A tryptophan, set in a strand between a serine and a tyrosine, is the landmark of this site on the small subunit of an assimilatory nitrite reductase [NAD(P)H] from Planctomycetota. The binder is a nanobody, numbered sequentially along its chain. All structures and binding outcomes here come from computation, not experiment.

Target: MSDSQANTNEPPETPANADEGDWLLAARITDDRPASDGKVKTISRQQIDAGEDFAIEVLLADRVIAVFRHAGSWYAIDGMCSHQGGPLADGVVRDGCVTCPWHGWQYDLATGIQLINRQPLQESFLIRQLADRIEIRLT

Starting nanobody: QVQLQESGGGLVQPGGSLRLSCAASGTISRNNKMGWYRQAPGKERELVASIGNGNSLIYAESVEGRFTISRDNVKNTLYLQMNSLKPEDTAMYYCRDKKSGSWGQGTQVTVSS

Modelled complex:
Amino acid sequence: MSDSQANTNEPPETPANADEGDWLLAARITDDRPASDGKVKTISRQQIDAGEDFAIEVLLADRVIAVFRHAGSWYAIDGMCSHQGGPLADGVVRDGCVTCPWHGWQYDLATGIQLINRQPLQESFLIRQLADRIEIRLT
Amino acid sequence: QVQLQESGGGLVQPGGSLRLSCAASGTISRNNKMGWYRQAPGKERELVASIGNGNSLIYAESVEGRFTISRDNVKNTLYLQMNSLKPEDTAMYYCRDKKSGSWGQGTQVTVSS
């Protein structure tokens, strides 16, 4: 056990904090059922608090992103399956992986790695839950 | 069994910054959900920020835009960068590994002029 404790580790500076730079609004969190006509996606706070799994598709900066709530964590990946463009947000999620509904290609939600060929075919993104919204960082 | 040890707390003026560290010992996966919690005197312990599997982050409203949670999986260390500190941030800060349920012993942050 190290006895050099306590202090002050001043590790290298963290990169720019989570400021307004690259974070984009992906969805609002509401206490009511979604009422919007689809311009801004909404997510039920009740579903989040209950720990429910679900997925939505959002469009951010001209990119289709699949957003998942799974086992208490959020995931954001390129929503168009790299095989032939199938909608991953409609896929079946099991054990941290999504299966595309068109031809059954499977991807790890956290990394976007395709399970069979082990290639990082679906880009994955940082995602954060704030008090009233979900934001995604595309860079 | 995971043991957690927080460090980096201290006395700082309003508007200042601190970086908290939580060193984990024992077996811990990069997929473990971990978080920072705080407890001010007379109040319940509350979540400050958590990091889940992959790129999943959650922040309490009171700290959004000011605090950043991160993890170094090589060093088995969880961090909380705390900027623009306010007197209301004064509390004992605890690290938690949600998978094992383990807590650290806490590190005190005091924001006072």
């Amino acid at each position: 056990m190290s006895d050099s404790q306590a202090n002050t580790n001043e590790p290298p500076e963290t990169p720019a904090n989570a400021d307004e730079g690259d974070w984009l609004l992906a969805a609002r969190i509401t206490d009511d059922r979604p009422a919007s006509d689809g311009k801004v996606k909404t997510i039920s706070r009740q579903q989040i608090d209950a720990g429910e799994d679900f997925a939505i598709e959002v469009l951010l900066a001209d990119r289709v992103i699949a957003v998942f709530r799974h086992a208490g964590s959020w995931y954001a990946i390129d929503g168009m399956c790299s095989h032939q463009g199938g909608p991953l947000a409609d896929g079946v999620v099991r054990d941290g992986c999504v299966t595309c509904p068109w031809h059954g290609w499977q991807y790890d939600l956290a990394t976007g790695i395709q399970l069979i060929n082990r290639q990082p075919l679906q880009e994955s993104f940082l995602i954060r839950q704030l008090a009233d919204r979900i934001e995604i960082r595309l860079t | 069994q995971v043991q957690l040890q927080e460090s980096g707390g201290g006395l700082v003026q309003p508007g200042g910054s601190l970086r908290l560290s939580c060193a984990a010992s024992g077996t811990i996966s990069r997929n473990n959900k971990m978080g920072w919690y705080r407890q001010a005197p007379g109040k319940e312990r509350e979540l400050v920020a958590s990091i889940g599997n992959g790129n999943s982050l959650i922040y309490a409203e009171s700290v959004e835009g000011r605090f950043t949670i991160s993890r170094d999986n090589v060093k088995n260390t969880l961090y909380l960068q705390m900027n623009s500190l306010k007197p209301e941030d004064t509390a004992m800060y605890y690290c938690r590994d949600k998978k094992s349920g383990s807590w650290g012993q806490g590190t005190q942050v005091t924001v006072s002029s």

That tryptophan is target W74, and binder S56 packs against it and hydrogen-bonds to its backbone. Binder N55, L57 and Y59, also in CDR2, pair backbone to backbone with target I127 and Q129, as neighbouring strands do in a sheet. Binder framework residue E64 forms a salt bridge with target R133.

The first variant combines K33→E in CDR1 with G54→P, L57→S and I58→V in CDR2. K33 hydrogen-bonds to the backbone of target A71, G54 grazes A110, and L57 and I58 rest on R128 and Q129 respectively. The modelled interface improves, and this becomes the running best.

E33 and P54 only brush target G72 and L126. S57 gives up R128 but keeps the strand pairing, and V58 stays on Q129. In a shifted pose, binder N53 trades its hydrogen bond to Y75 for one to the W74 backbone, N55 gains one to the A110 backbone, and S56 leaves S73. The new bonds may explain the gain, but no single substitution can be credited.

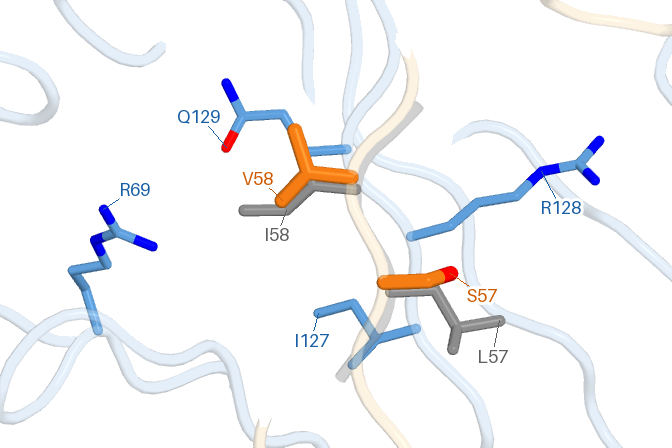
L57→S and I58→V near target I127, R128 and Q129, with old side chains gray, new ones orange and target residues blue. The close-ups each come from a single predicted structure, whose polar contacts are dashed; some don't hold up in repeat predictions, and the text doesn't count them.

Next come S29→P, at a CDR1 position with no lasting target contact, and S57→L, where serine pairs with target I127 and Q129. The variant ranks lower. Leucine regains R128, but the pose moves and binder N55 loses its bond to A110. Extra packing need not bring a net gain.

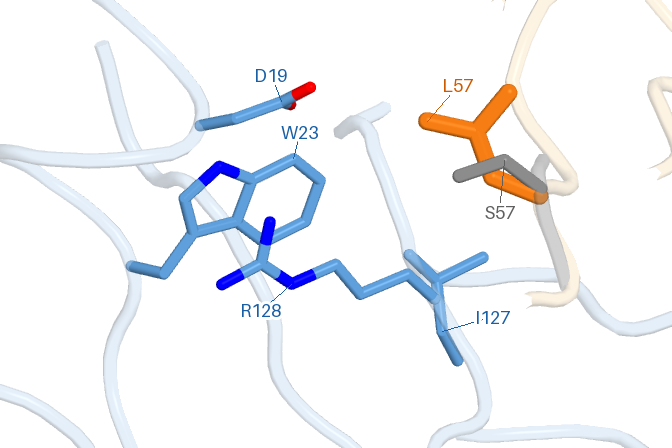
S57→L near target I127 and R128, with the old binder laid onto the new pose.

Another variant joins S57→L and V58→T with I28→L in CDR1 and G101→K in CDR3. S57 pairs with the target strand, V58 packs on Q129, and the other two make no stable contact. Computed binding goes down sharply, and no reliable pose emerges. Threonine makes a hydrophobic contact more polar, which may be one cause among several.

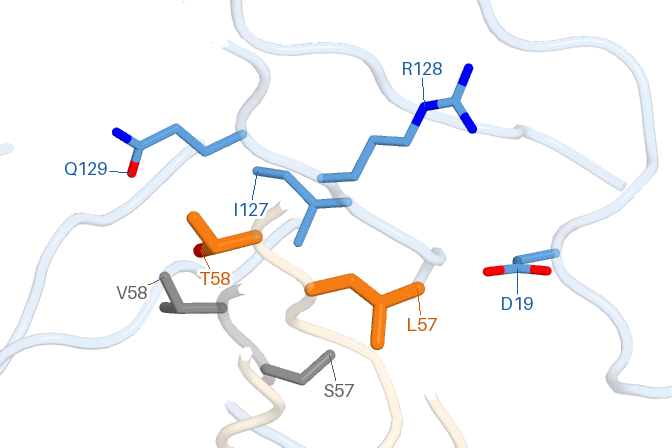
S57→L and V58→T near target I127, R128 and Q129.

S57→L and V58→I restore the starting residues along target I127 to Q129, alongside N32→G and K99→R, which replace CDR1 and CDR3 residues lacking steady contacts. The modelled interface deteriorates. The pose shifts, with L57 on R128 and I58 on Q129, and these contacts do not explain the decline.

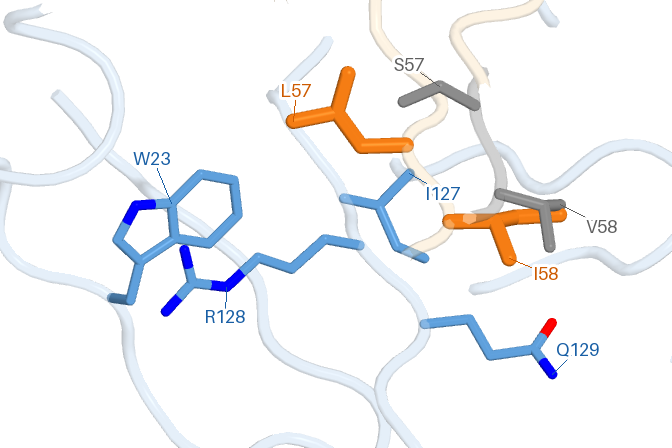
S57→L and V58→I near target I127, R128 and Q129.

N55→V, S56→M, V58→Y and Y59→Q all fall in CDR2. N55 bonds to target A110 and I127 and packs on F125 and L126, while S56 meets W74, V58 meets Q129 and Y59 lies against L130. This variant ranks far lower and cannot be placed with confidence. Valine lacks asparagine's hydrogen-bonding amide, and methionine lacks serine's hydroxyl, so lost polar contacts plausibly contribute.

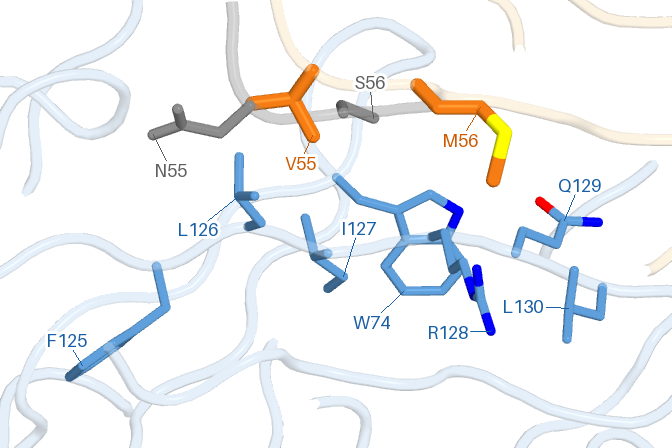
N55→V and S56→M near target W74, L126 and I127, with the variant laid onto the earlier pose.

G52→M and P54→Y replace residues that lightly touch target S73 and L126, while S56→Q and V58→P replace those on W74 and Q129. Computed binding drops steeply, leaving the pose uncertain. The larger side chains may crowd the loop, and proline may distort the paired strand.

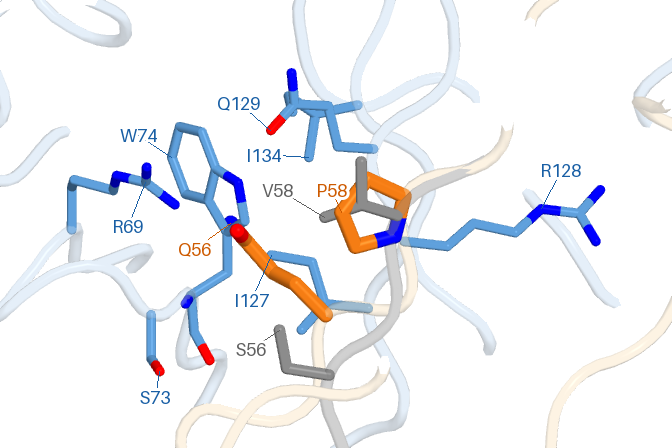
V58→P and S56→Q near target W74, I127 and Q129, with the variant laid onto the earlier pose.

The next set is G52→S beside target S73, N55→I at the contact with A110 and L126, S56→Y against W74, and Y59→K against L130. The modelled interface deteriorates badly, with no dependable binding arrangement. Isoleucine cannot hydrogen-bond through its side chain, and lysine brings charge to a hydrophobic contact; either could matter.

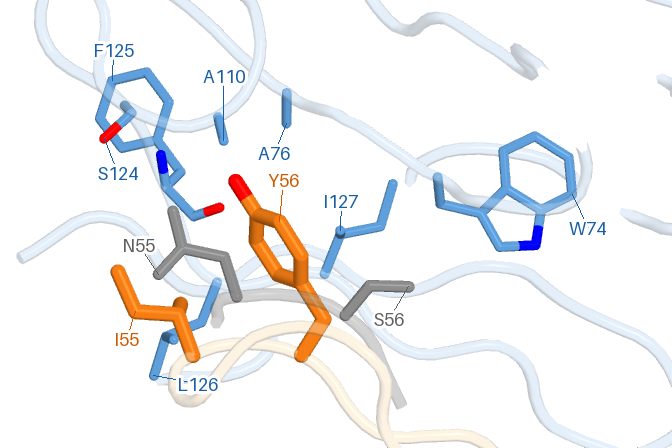
N55→I and S56→Y near target W74, A110 and L126, with the variant laid onto the earlier pose.

S57→L and V58→Y alter the stretch facing target I127 and Q129, together with N32→G and G101→K at positions without regular contact. The result ranks much lower, and its placement is unresolved. Tyrosine may be too bulky against Q129, though L57 and K101 also appeared together in an earlier steep decline.

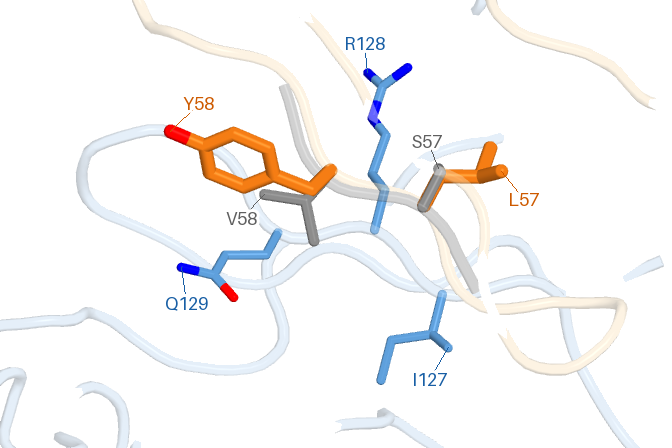
S57→L and V58→Y near target I127, R128 and Q129, with the variant laid onto the earlier pose.

N55→L and S57→P change residues that both pair with target I127, with N55 also bonding to A110. Computed binding goes down heavily, and no convincing pose remains. Proline has no backbone NH to donate, so it probably disrupts the pairing, while leucine removes the side-chain amide at 55.

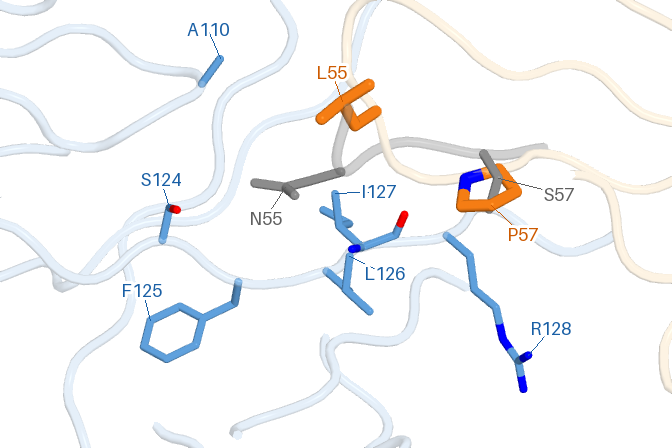
N55→L and S57→P near target A110, L126 and I127, with the variant laid onto the earlier pose.

S56→Y replaces the serine on target W74, and Y59→F the tyrosine that pairs with Q129 and packs on L130. The variant falls far down the ranking, without a trustworthy pose. Phenylalanine keeps the ring and loses only a hydroxyl, so bulk at 56 is the likelier cause, although it is not tested alone.

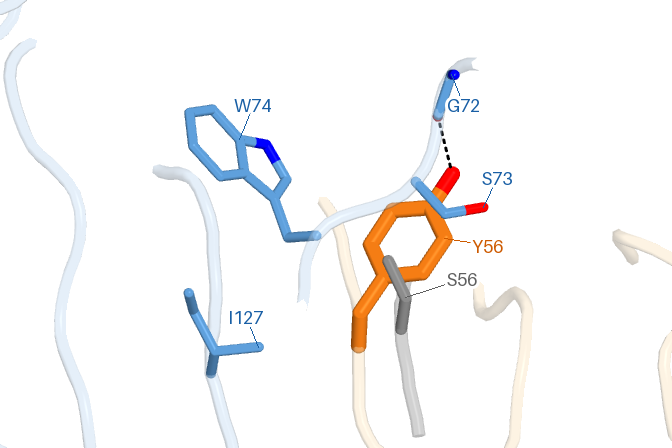
S56→Y near target S73, W74 and I127.

G52→N changes the glycine skimming target S73, and N53→H the asparagine that bonds to the W74 backbone and packs on Y75. The modelled interface deteriorates severely, and the binder's position becomes unclear. A side chain at 52 may not fit, or histidine's ring may not reproduce asparagine's bonding geometry.

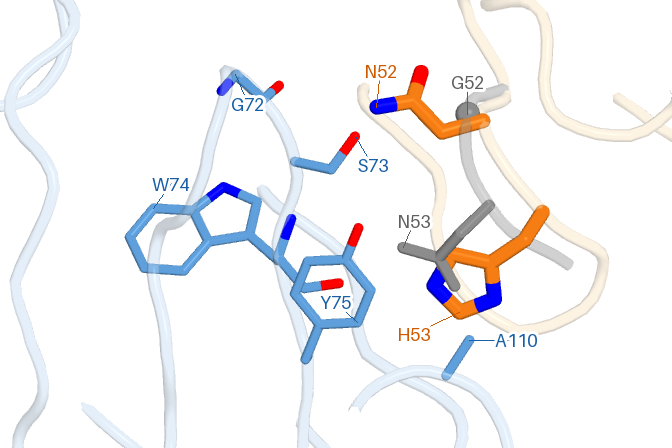
N53→H and G52→N near target S73, W74 and Y75, with the variant laid onto the earlier pose.

I51→Q in CDR2 and K98→G in CDR3 replace residues that have no persistent contact with the target. Computed binding goes up substantially, making this the running best. Neither new residue makes steady contact either, but the pose shifts: the backbone of binder G52 now hydrogen-bonds to S73, and N55 leaves F125. The effect is presumably indirect, perhaps through how CDR2 sits, and cannot be assigned to either substitution.

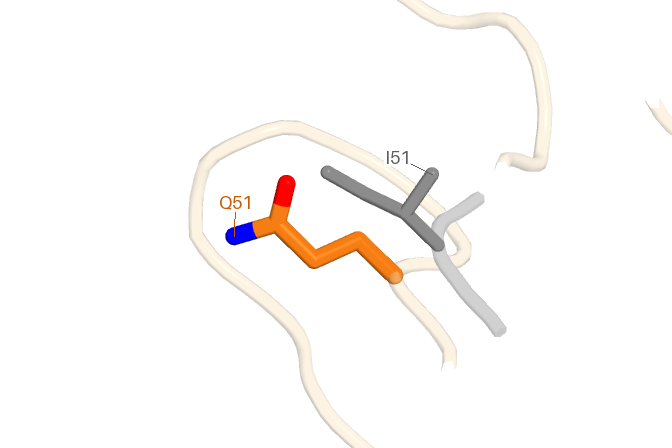
I51→Q, with no target residue close enough to be drawn.

On this new background, S57→T and Y59→N alter residues that pair with target Q129, with S57 also bonding to I127 and Y59 covering L130. The variant ranks far lower and yields no credible pose. Threonine usually suits strands, so losing the ring against L130 is a reasonable but unproven explanation.

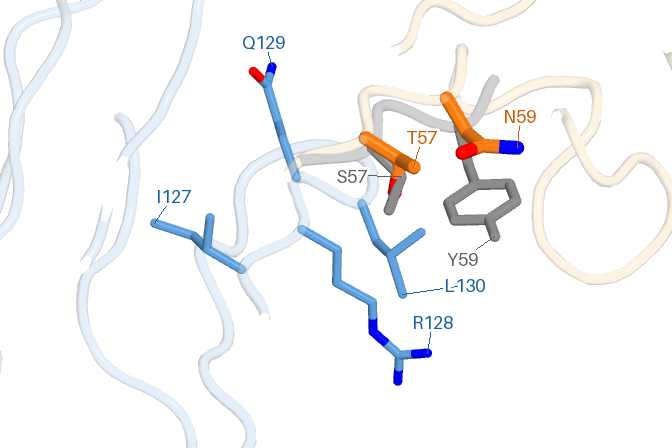
Y59→N and S57→T near target I127, Q129 and L130.

S56→I and S57→Y replace the serines facing target W74 and the I127 strand. Computed binding goes down markedly, with no well-defined pose. Both add bulk at the centre of the interface, and isoleucine also removes a hydroxyl that may supply the bond to W74.

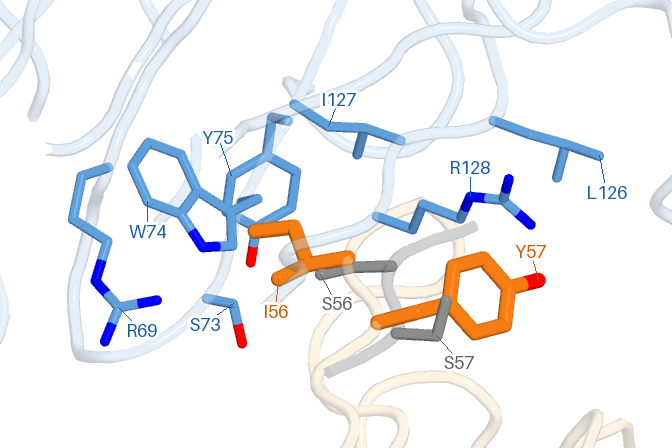
S56→I and S57→Y near target W74, I127 and R128, with the variant laid onto the earlier pose.

G52→P changes the residue whose backbone bonds to target S73, and S56→V the one bonding to W74. The modelled interface deteriorates greatly, and the pose is again in doubt. Proline restricts a flexible backbone position and valine is branched and nonpolar, so both bonds may be at risk.

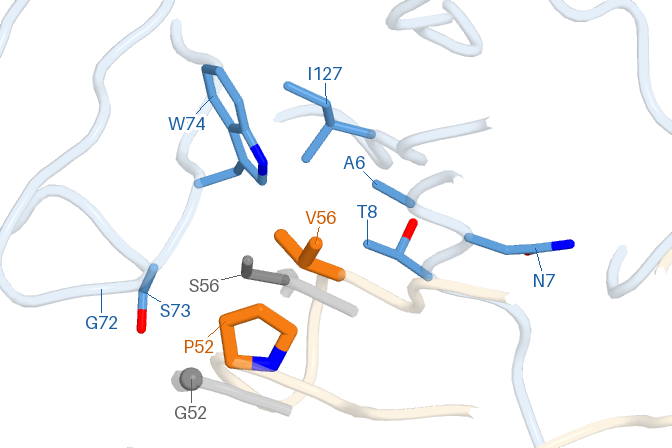
S56→V and G52→P near target G72, S73 and W74.

The best design overall carries K33→E, I51→Q, G54→P, L57→S, I58→V and K98→G. It ranks far above the start, and its predicted interface is moderately confident.

Final nanobody: QVQLQESGGGLVQPGGSLRLSCAASGTISRNNEMGWYRQAPGKERELVASQGNPNSSVYAESVEGRFTISRDNVKNTLYLQMNSLKPEDTAMYYCRDGKSGSWGQGTQVTVSS

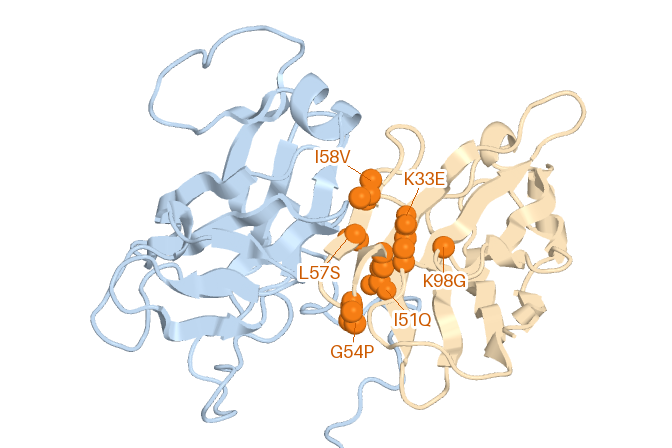
The final complex, with the target pale blue, the binder pale orange and side chains that differ from the start as orange spheres.

The predictions favor a binder that lays CDR2 along target I127 and Q129, pairing through the backbone at 55, 57 and 59. Near target S73, W74 and A110, they favor compact residues that can hydrogen-bond: G52, N53, N55 and S56. Small S57 and V58 suit the strand, and aromatic Y59 covers target L130. In the framework, E61 packs on target A131, acidic E64 meets R133 and T68 hydrogen-bonds to D19, though none of these was varied.

The predictions disfavor replacing G52, hydrophobic residues at 55, anything larger than serine at 56, proline at 57 or 58, and giving up Y59. Because substitutions always came in groups, these are patterns and not isolated effects. Positions that do not touch the target, such as 51 and 98, also deserve attention, since changing them can reseat the binder and raise predicted binding.